Student: The target is the preprotein translocase subunit SecB from Bacillales: MNNKTLEYYKLIRNSVQFIDVELLKLDCEKRTEELGDGRGVSLSLGRDVLNVKDNEAELILNVELIGPNDIFKIDLTYKGLCRNMNSDISKAQFEQYAYDQIVPLLLPYARECISNTLMRMKLPIFLLPTIDVLDTLEVNATNE

The starting design is a 63-residue minibinder: NDTANVYIELDDDGKSWFVEMTDLGLTVTARKPTFEDAMRLLPKRFRKALKAYLEATGERRLQ

Predicted complex (target, then binder):
Amino acid sequence: MNNKTLEYYKLIRNSVQFIDVELLKLDCEKRTEELGDGRGVSLSLGRDVLNVKDNEAELILNVELIGPNDIFKIDLTYKGLCRNMNSDISKAQFEQYAYDQIVPLLLPYARECISNTLMRMKLPIFLLPTIDVLDTLEVNATNE
Amino acid sequence: NDTANVYIELDDDGKSWFVEMTDLGLTVTARKPTFEDAMRLLPKRFRKALKAYLEATGERRLQ
Repeated sequence: MNNKTLEYYKLIRNSVQFIDVELLKLDCEKRTEELGDGRGVSLSLGRDVLNVKDNEAELILNVELIGPNDIFKIDLTYKGLCRNMNSDISKAQFEQYAYDQIVPLLLPYARECISNTLMRMKLPIFLLPTIDVLDTLEVNATNE
Repeated sequence: NDTANVYIELDDDGKSWFVEMTDLGLTVTARKPTFEDAMRLLPKRFRKALKAYLEATGERRLQ
């Protein structure tokens, strides 16, 4: 991670306070037979910020995990609540900072939920890729 | 709403891990003997691909 990305994440961490987290949806299925032809695991991450106010916003993380040959599917949604702690930023800046905090704040919860769900389904525990999402967010954060 | 995708597969011979990440319409891949090594390469390769794309389209986002 380069110094510009680190300084940006320090700024948004100081500007956005994480208040609450809630699991909105967990939809999962373990199949008794292999129906698909996929040989690997597919992970999709959806991100959104909703109901943005002057000093609060809702963070949304959607995660879909599909196992090899479609032998299992897990589809979940976490909602987080965050507060703007920096009176010097605009509503639009707060919204962008909140967006960039979705994955760092909510992905750990999603990872735990998936791990527990796989364990209950007696499937190998699959940890969400720890791809350096911060490096990816670094590139996106400077697209303004 | 914005979606990123990651695909992970162990090769047929059981000796290499293939990982593929698509974000912002750009796809990068890595193939290494261990999952951790393959995953470690993706952010670096993604930044390189994005930089090349932005330079080709006349946009500069990071310098």

Where do they meet?

Tutor: The binder's first strand runs alongside a target strand, with binder Ala4, Val6 and Ile8 making backbone hydrogen bonds to target Leu45, Leu43 and Val41. Target Arg39 and Arg47 flank this stretch, and a loop and helix spanning Phe126 to Asn143 lie nearby. All structures and binding effects here are computed, not measured.

Student: Binder Asp2, in the opening loop, hydrogen-bonds to target Arg47 and Tyr99, while Ala4 and Ile8 pair with the target strand. Does D2E+A4I+I8P hold on as well as the start?

Tutor: No, it is predicted to hold far less well, and no reliable pose emerges. Proline lacks the amide hydrogen used in strand pairing, making I8P the likeliest culprit, though it is not isolated.

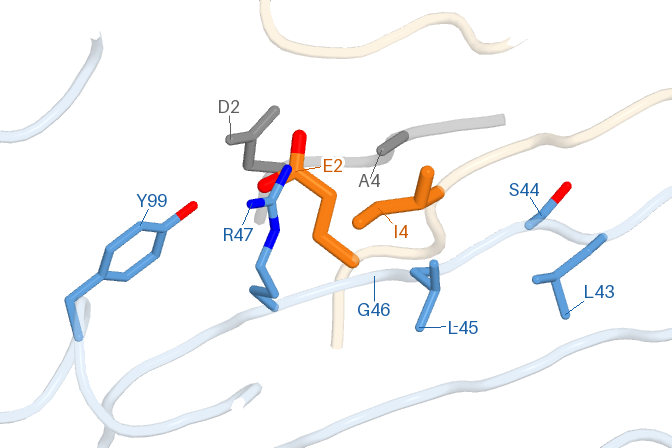
A4I and D2E laid onto the earlier pose near target Leu45, Arg47 and Tyr99, with old side chains gray, new ones orange and target residues blue. These views use one predicted model apiece and draw its polar contacts as dashes; the text follows the consensus of the predictions, so the two can differ.

Student: Binder Val6 pairs with target Leu43, while binder Pro43, in the helix, has no steady contact. Would V6I+P43M be a stronger or weaker candidate?

Tutor: Stronger, the predictions suggest, and it becomes the best design so far. Ile6 keeps the pairing and rests against target Leu43 and Val133, while Met43 reaches target Asn140. Added hydrophobic contact and removing a proline from a helix could both help.

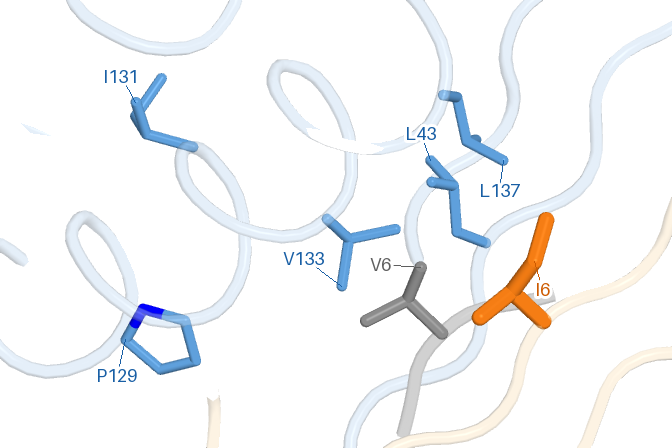
V6I among target Leu43, Pro129, Ile131, Val133 and Leu137.

Student: Binder Thr3, in the opening loop, only grazes target Ser44 through Arg47. Would adding T3L leave binding unaffected?

Tutor: No, predicted binding drops sharply. Leu3 lies against target Ser44 and Leu45, but binder Ile6 loses its packing with target Leu43. The larger side chain may disturb how the strand sits.

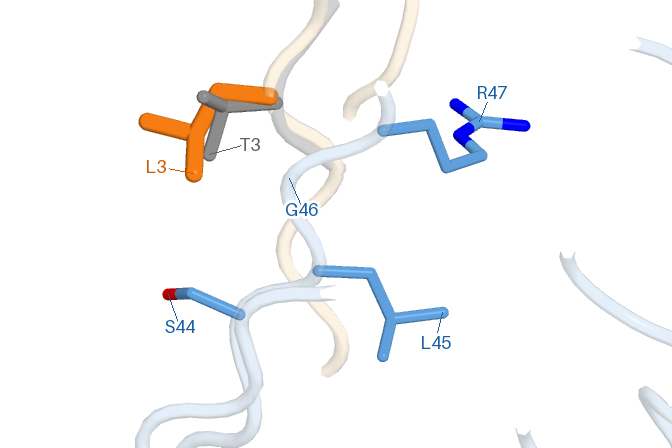
T3L beside target Ser44, Leu45, Gly46 and Arg47.

Student: In the first strand, binder Tyr7 contacts target Gly40 and Val41 and hydrogen-bonds to the Gly40 backbone. How would you characterise Y7M?

Tutor: Very unfavourable: modelled binding suffers greatly, with no trustworthy pose. Methionine has neither ring nor hydroxyl, so I infer that tyrosine helps seat the strand.

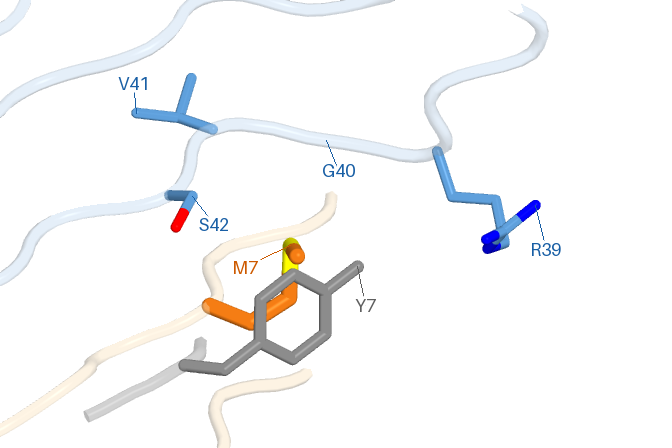
Y7M near target Arg39, Gly40, Val41 and Ser42.

Student: Binder Asn5 hydrogen-bonds to target Ser44, Ile6 touches target Leu43 and Val133, and the terminal Gln63 has no steady partner. Does N5D+I6T+Q63R make the association less stable?

Tutor: Yes, that is the prediction. Asp5 keeps the hydrogen bond and Arg63 reaches target Gln96 and Tyr99, but Thr6 retains only backbone pairing. A small polar residue probably suits that hydrophobic spot poorly, although the other replacements may contribute.

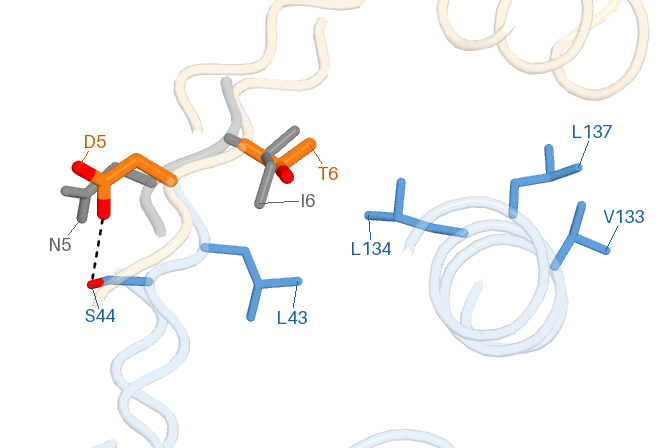
I6T and N5D with target Leu43, Ser44 and Val133.

Student: Binder Ile8 pairs with target Val41 and touches Val133, while the binder's own Arg47, in its helix, brushes target Asn140. What does I8S+R47Y do to affinity?

Tutor: It reduces predicted affinity. Tyr47 meets target Thr136, but Ser8 keeps only the backbone bond, the pose shifts, and binder Phe35 and Met39 lose contacts. Lost hydrophobic bulk at position 8 is one plausible cause.

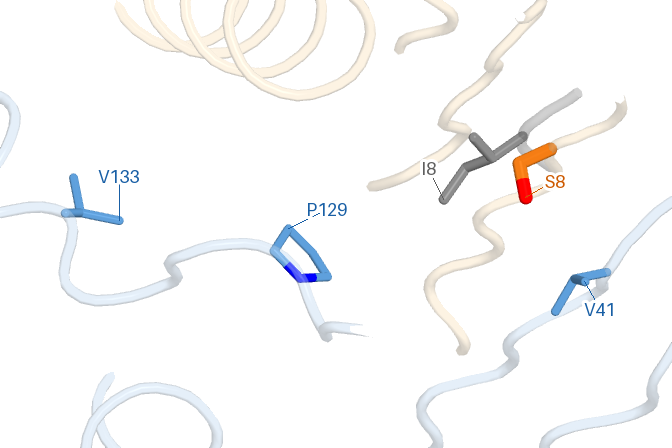
I8S near target Val41, Pro129 and Val133.

Student: Binder Tyr7 and Glu9 lie against target Gly40, and Asp12, in the following loop, forms a salt bridge with target Arg39. Does Y7T+E9F+D12W hold on as well as the best design so far?

Tutor: No, its computed hold is much weaker. Phe9 still touches Gly40, but Thr7 and Trp12 hardly reach the target. The strand slips by two residues, pairing binder Ile6 with target Leu45 and binder Ile8 with target Leu43. The original side chains may help set that alignment.

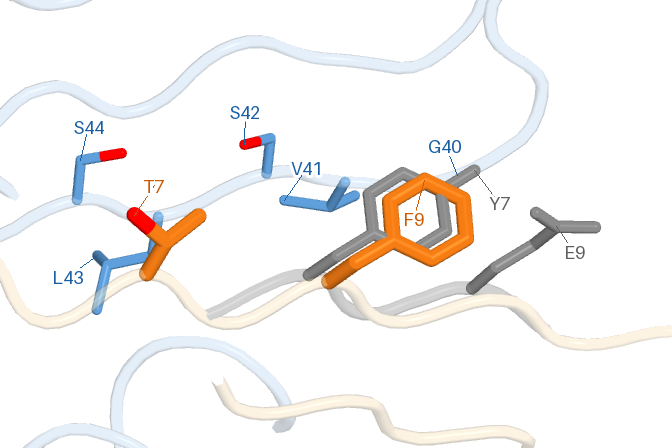
Y7T and E9F, with the old binder laid onto the new pose, beside target Gly40 through Ser44.

Student: Binder Asp23, in the second strand, forms a salt bridge with target Arg47. Is D23R a stronger or weaker candidate?

Tutor: Stronger, it seems from the modelling, and it is carried forward. Although close to the like charge of target Arg47, Arg23 hydrogen-bonds to the backbone of target Val133 and Leu134. The pose shifts, bringing binder Ile8, Met39 and Met43 against target Phe126, Pro129 and Ile131, respectively. These gains apparently outweigh the lost salt bridge and the contacts binder Asp2 gives up.

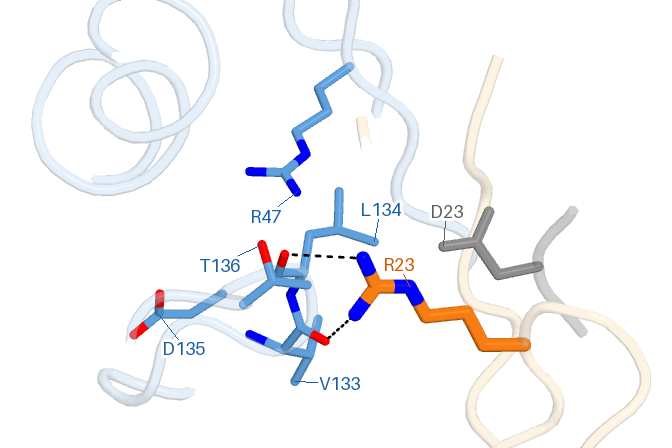
D23R with target Arg47 and Val133 through Thr136.

Student: In the binder, loop residue Asp11 has no steady contact, Asp12 bridges to target Arg39, and helix residue Phe35 touches target Pro129. Is it true that D11S+D12K+F35L leaves binding unaffected?

Tutor: No, predicted binding rises, making this the best design so far. The Ser11 backbone hydrogen-bonds to target Arg39, Lys12 lies against that arginine, and Leu35 touches target Phe126 and Pro129. Binder Ile8 also gains packing with target Val41 and Pro129. A snugger hydrophobic fit may explain it, but no single replacement can take the credit.

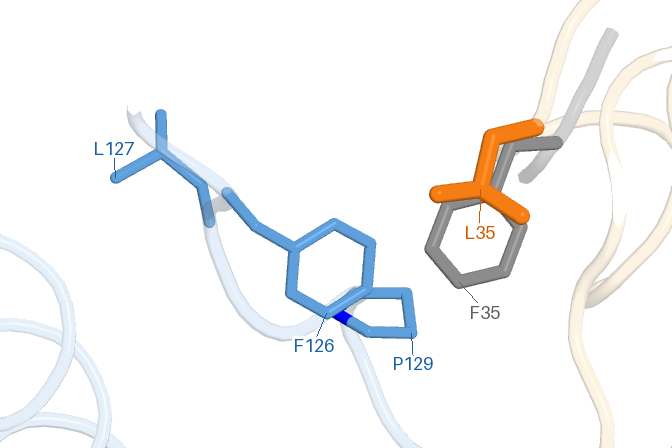
F35L beside target Phe126, Leu127 and Pro129.

Student: Binder Arg47 now rests on target Asp135 and forms a salt bridge with Glu138. How would you characterise R47K?

Tutor: Neutral: computed binding is essentially unaltered, and arginine stays. Lys47 forms salt bridges with both acidic residues, so either positive side chain seems to serve.

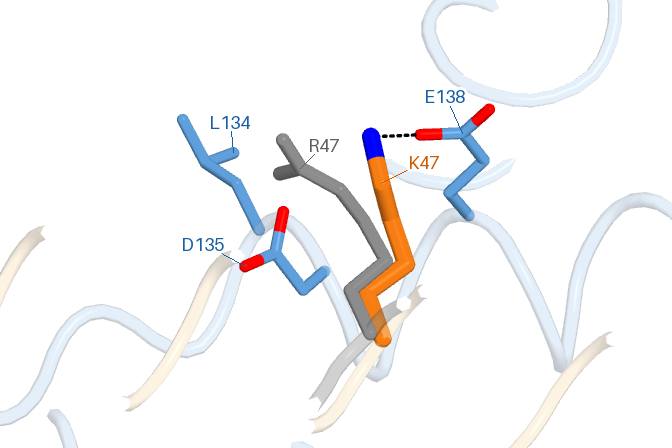
R47K near target Leu134, Asp135 and Glu138.

Student: Binder Glu9 forms a salt bridge with target Arg39, which binder Lys12 also touches. Does E9D+K12I make the association less stable?

Tutor: Yes, it is expected to be less stable. Asp9 keeps the bridge, but Ile12 scarcely reaches Arg39, binder Ser11 loses its bond there, and binder Ile8 loses packing with target Val41. Shorter side chains may fit this end of the site less well.

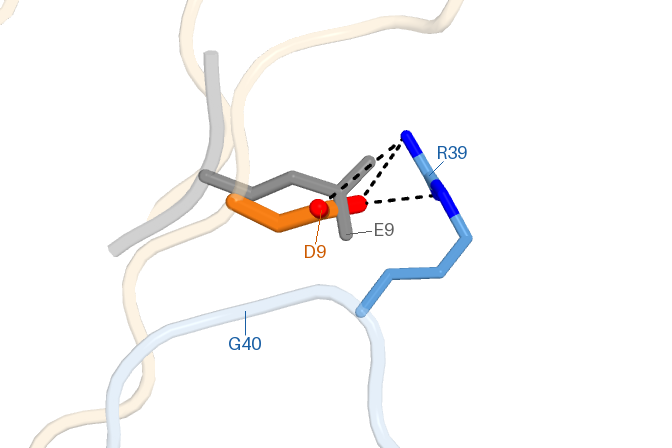
E9D with target Arg39 and Gly40.

Student: Phe46 in the binder's helix touches target Asp135, and Leu62 in its tail skims target Gln96, Val139 and Asn140. What does F46I+L62H do to affinity?

Tutor: It lowers modelled affinity. Ile46 still meets Asp135, His62 has no steady partner, and binder Ile8 loses packing with target Val41. These contacts do not reveal which replacement is responsible.

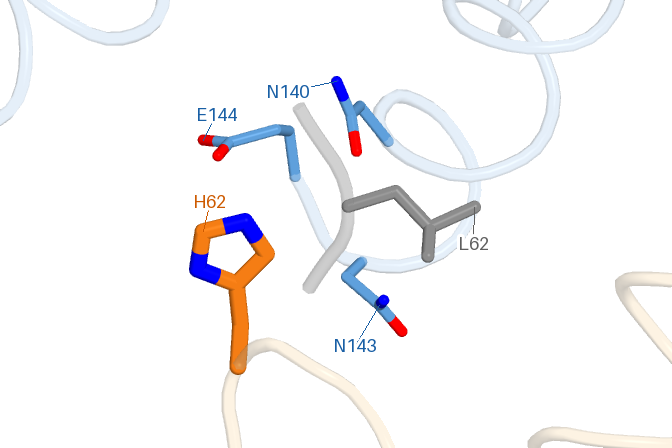
L62H, with the old binder laid onto the new pose, near target Asn140, Asn143 and Glu144.

Student: Binder Asn5 hydrogen-bonds to target Ser44, and Ile8 sits against target Val41 and Pro129. Does N5S+I8V hold on as well as before?

Tutor: No, it is predicted to hold less well. Both positions keep their hydrogen bonds, but Val8 lacks isoleucine's packing. The pose shifts, and binder Arg47 leaves target Asp135 and Glu138. Valine may be too short here, though Ser5 could share the blame.

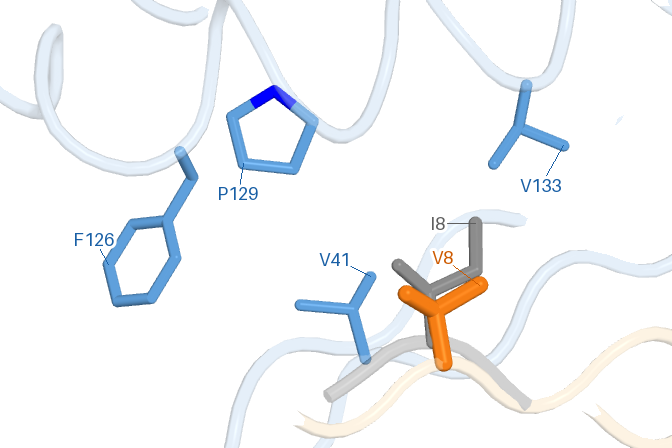
I8V among target Val41, Phe126, Pro129 and Val133.

Student: Arg60, in the binder's tail, hydrogen-bonds through its backbone to target Asn143. Would R60S leave binding unaffected?

Tutor: Yes, essentially unaffected in the predictions, and Arg60 is retained. Ser60 makes no lasting contact, which suggests that this peripheral bond contributes little.

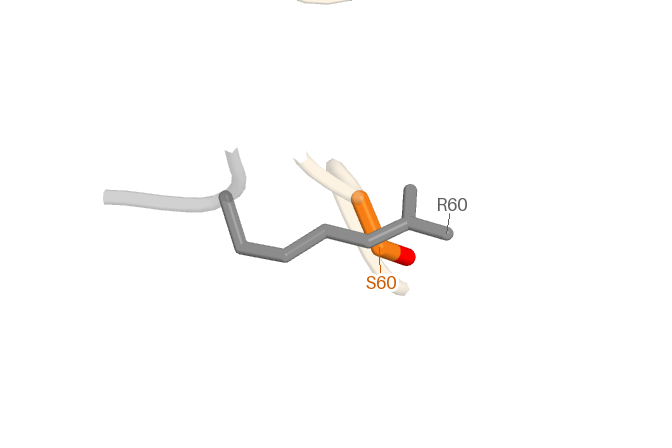
R60S, with the old binder laid onto the new pose and no target residue close enough to draw.

Student: Binder Ile8 and helix residue Met39 both touch target Pro129, while Arg60 has that bond to target Asn143. Characterise the effect of I8R+M39W+R60M.

Tutor: Strongly unfavourable for predicted binding. Arg8 keeps its backbone pairing but lies against target Phe126, Trp39 meets target Ile131, and Met60 has no steady partner. Binder positions 8, 35 and 39 all lose their packing with Pro129. Added charge and bulk probably disrupt this hydrophobic cluster.

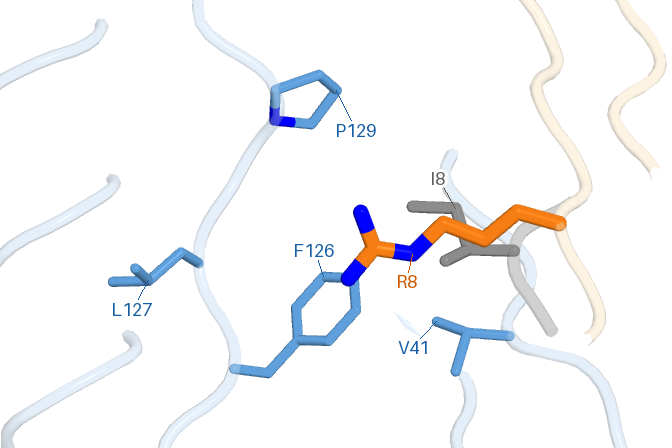
I8R near target Val41, Phe126, Leu127 and Pro129.

Student: Binder Thr3 grazes the target strand, Tyr7 hydrogen-bonds to target Gly40, and the Leu10 backbone bonds to target Arg39. Does T3S+Y7F+L10F destabilise the association?

Tutor: Yes, the modelled association is less stable. Ser3 remains marginal and Phe10 keeps the backbone bond. Phe7 touches target Gly40 and Val41 without the hydrogen bond, so the missing hydroxyl is a reasonable, unproven explanation.

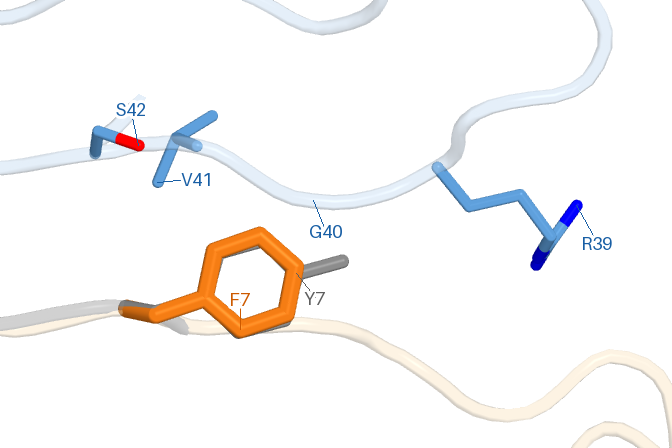
Y7F beside target Arg39, Gly40, Val41 and Ser42.

Student: Binder Glu9 and Lys12 both contact target Arg39. What does E9D+K12Y do to affinity?

Tutor: It greatly reduces predicted affinity. Asp9 now hydrogen-bonds to target Ser42, Tyr12 has no steady contact, and the strand slips so that binder Ile6 pairs with target Leu45. Since E9D+K12I suffers less, tyrosine at position 12 probably adds to the damage, at least alongside Asp9.

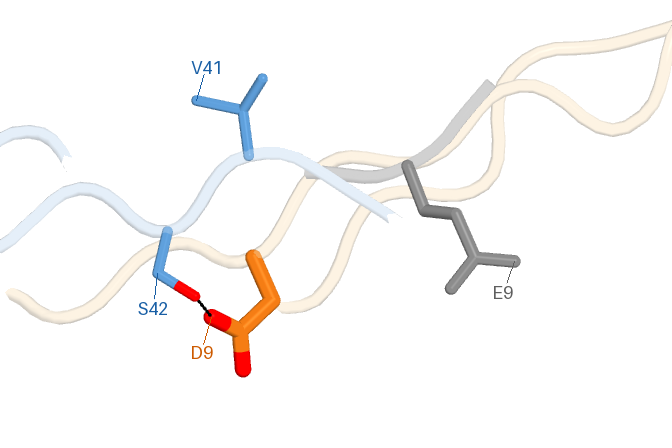
E9D, with the old binder laid onto the new pose, near target Val41 and Ser42.

Student: Which design ranks highest overall?

Tutor: The one carrying V6I+D11S+D12K+D23R+F35L+P43M, which has a confidently modelled interface and far better predicted binding than the start: NDTANIYIELSKDGKSWFVEMTRLGLTVTARKPTLEDAMRLLMKRFRKALKAYLEATGERRLQ

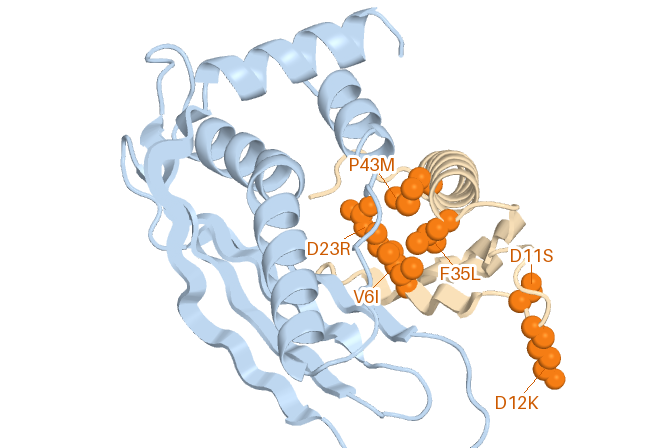
The whole final complex, with the target pale blue, the binder pale orange and side chains that differ from the start as orange spheres.

Student: What does this target want from a binder?

Tutor: The predictions favour a strand whose positions 4, 6 and 8 pair with target Leu45, Leu43 and Val41, with isoleucines at 6 and 8 supplying hydrophobic packing. They favour binder Tyr7 bonded to target Gly40, and Glu9, Ser11 and Lys12 gathered around target Arg39.

Beyond the strand, they prefer arginine to aspartate at binder position 23, which in the final model engages target Asp135 and Thr136. The binder's helix offers hydrophobic Leu35, Met39 and Met43 to target Phe126, Pro129 and Ile131, and either arginine or lysine at 47 to target Asp135 and Glu138. Binder position 60 seems to matter little.

They disfavour leucine at binder position 3 and methionine at 7, each a large loss by itself. Combined replacements also argue, less directly, against threonine at 6, against proline, small or charged residues at 8, and against changes at 7, 9 and 12 that let the strand slide out of alignment.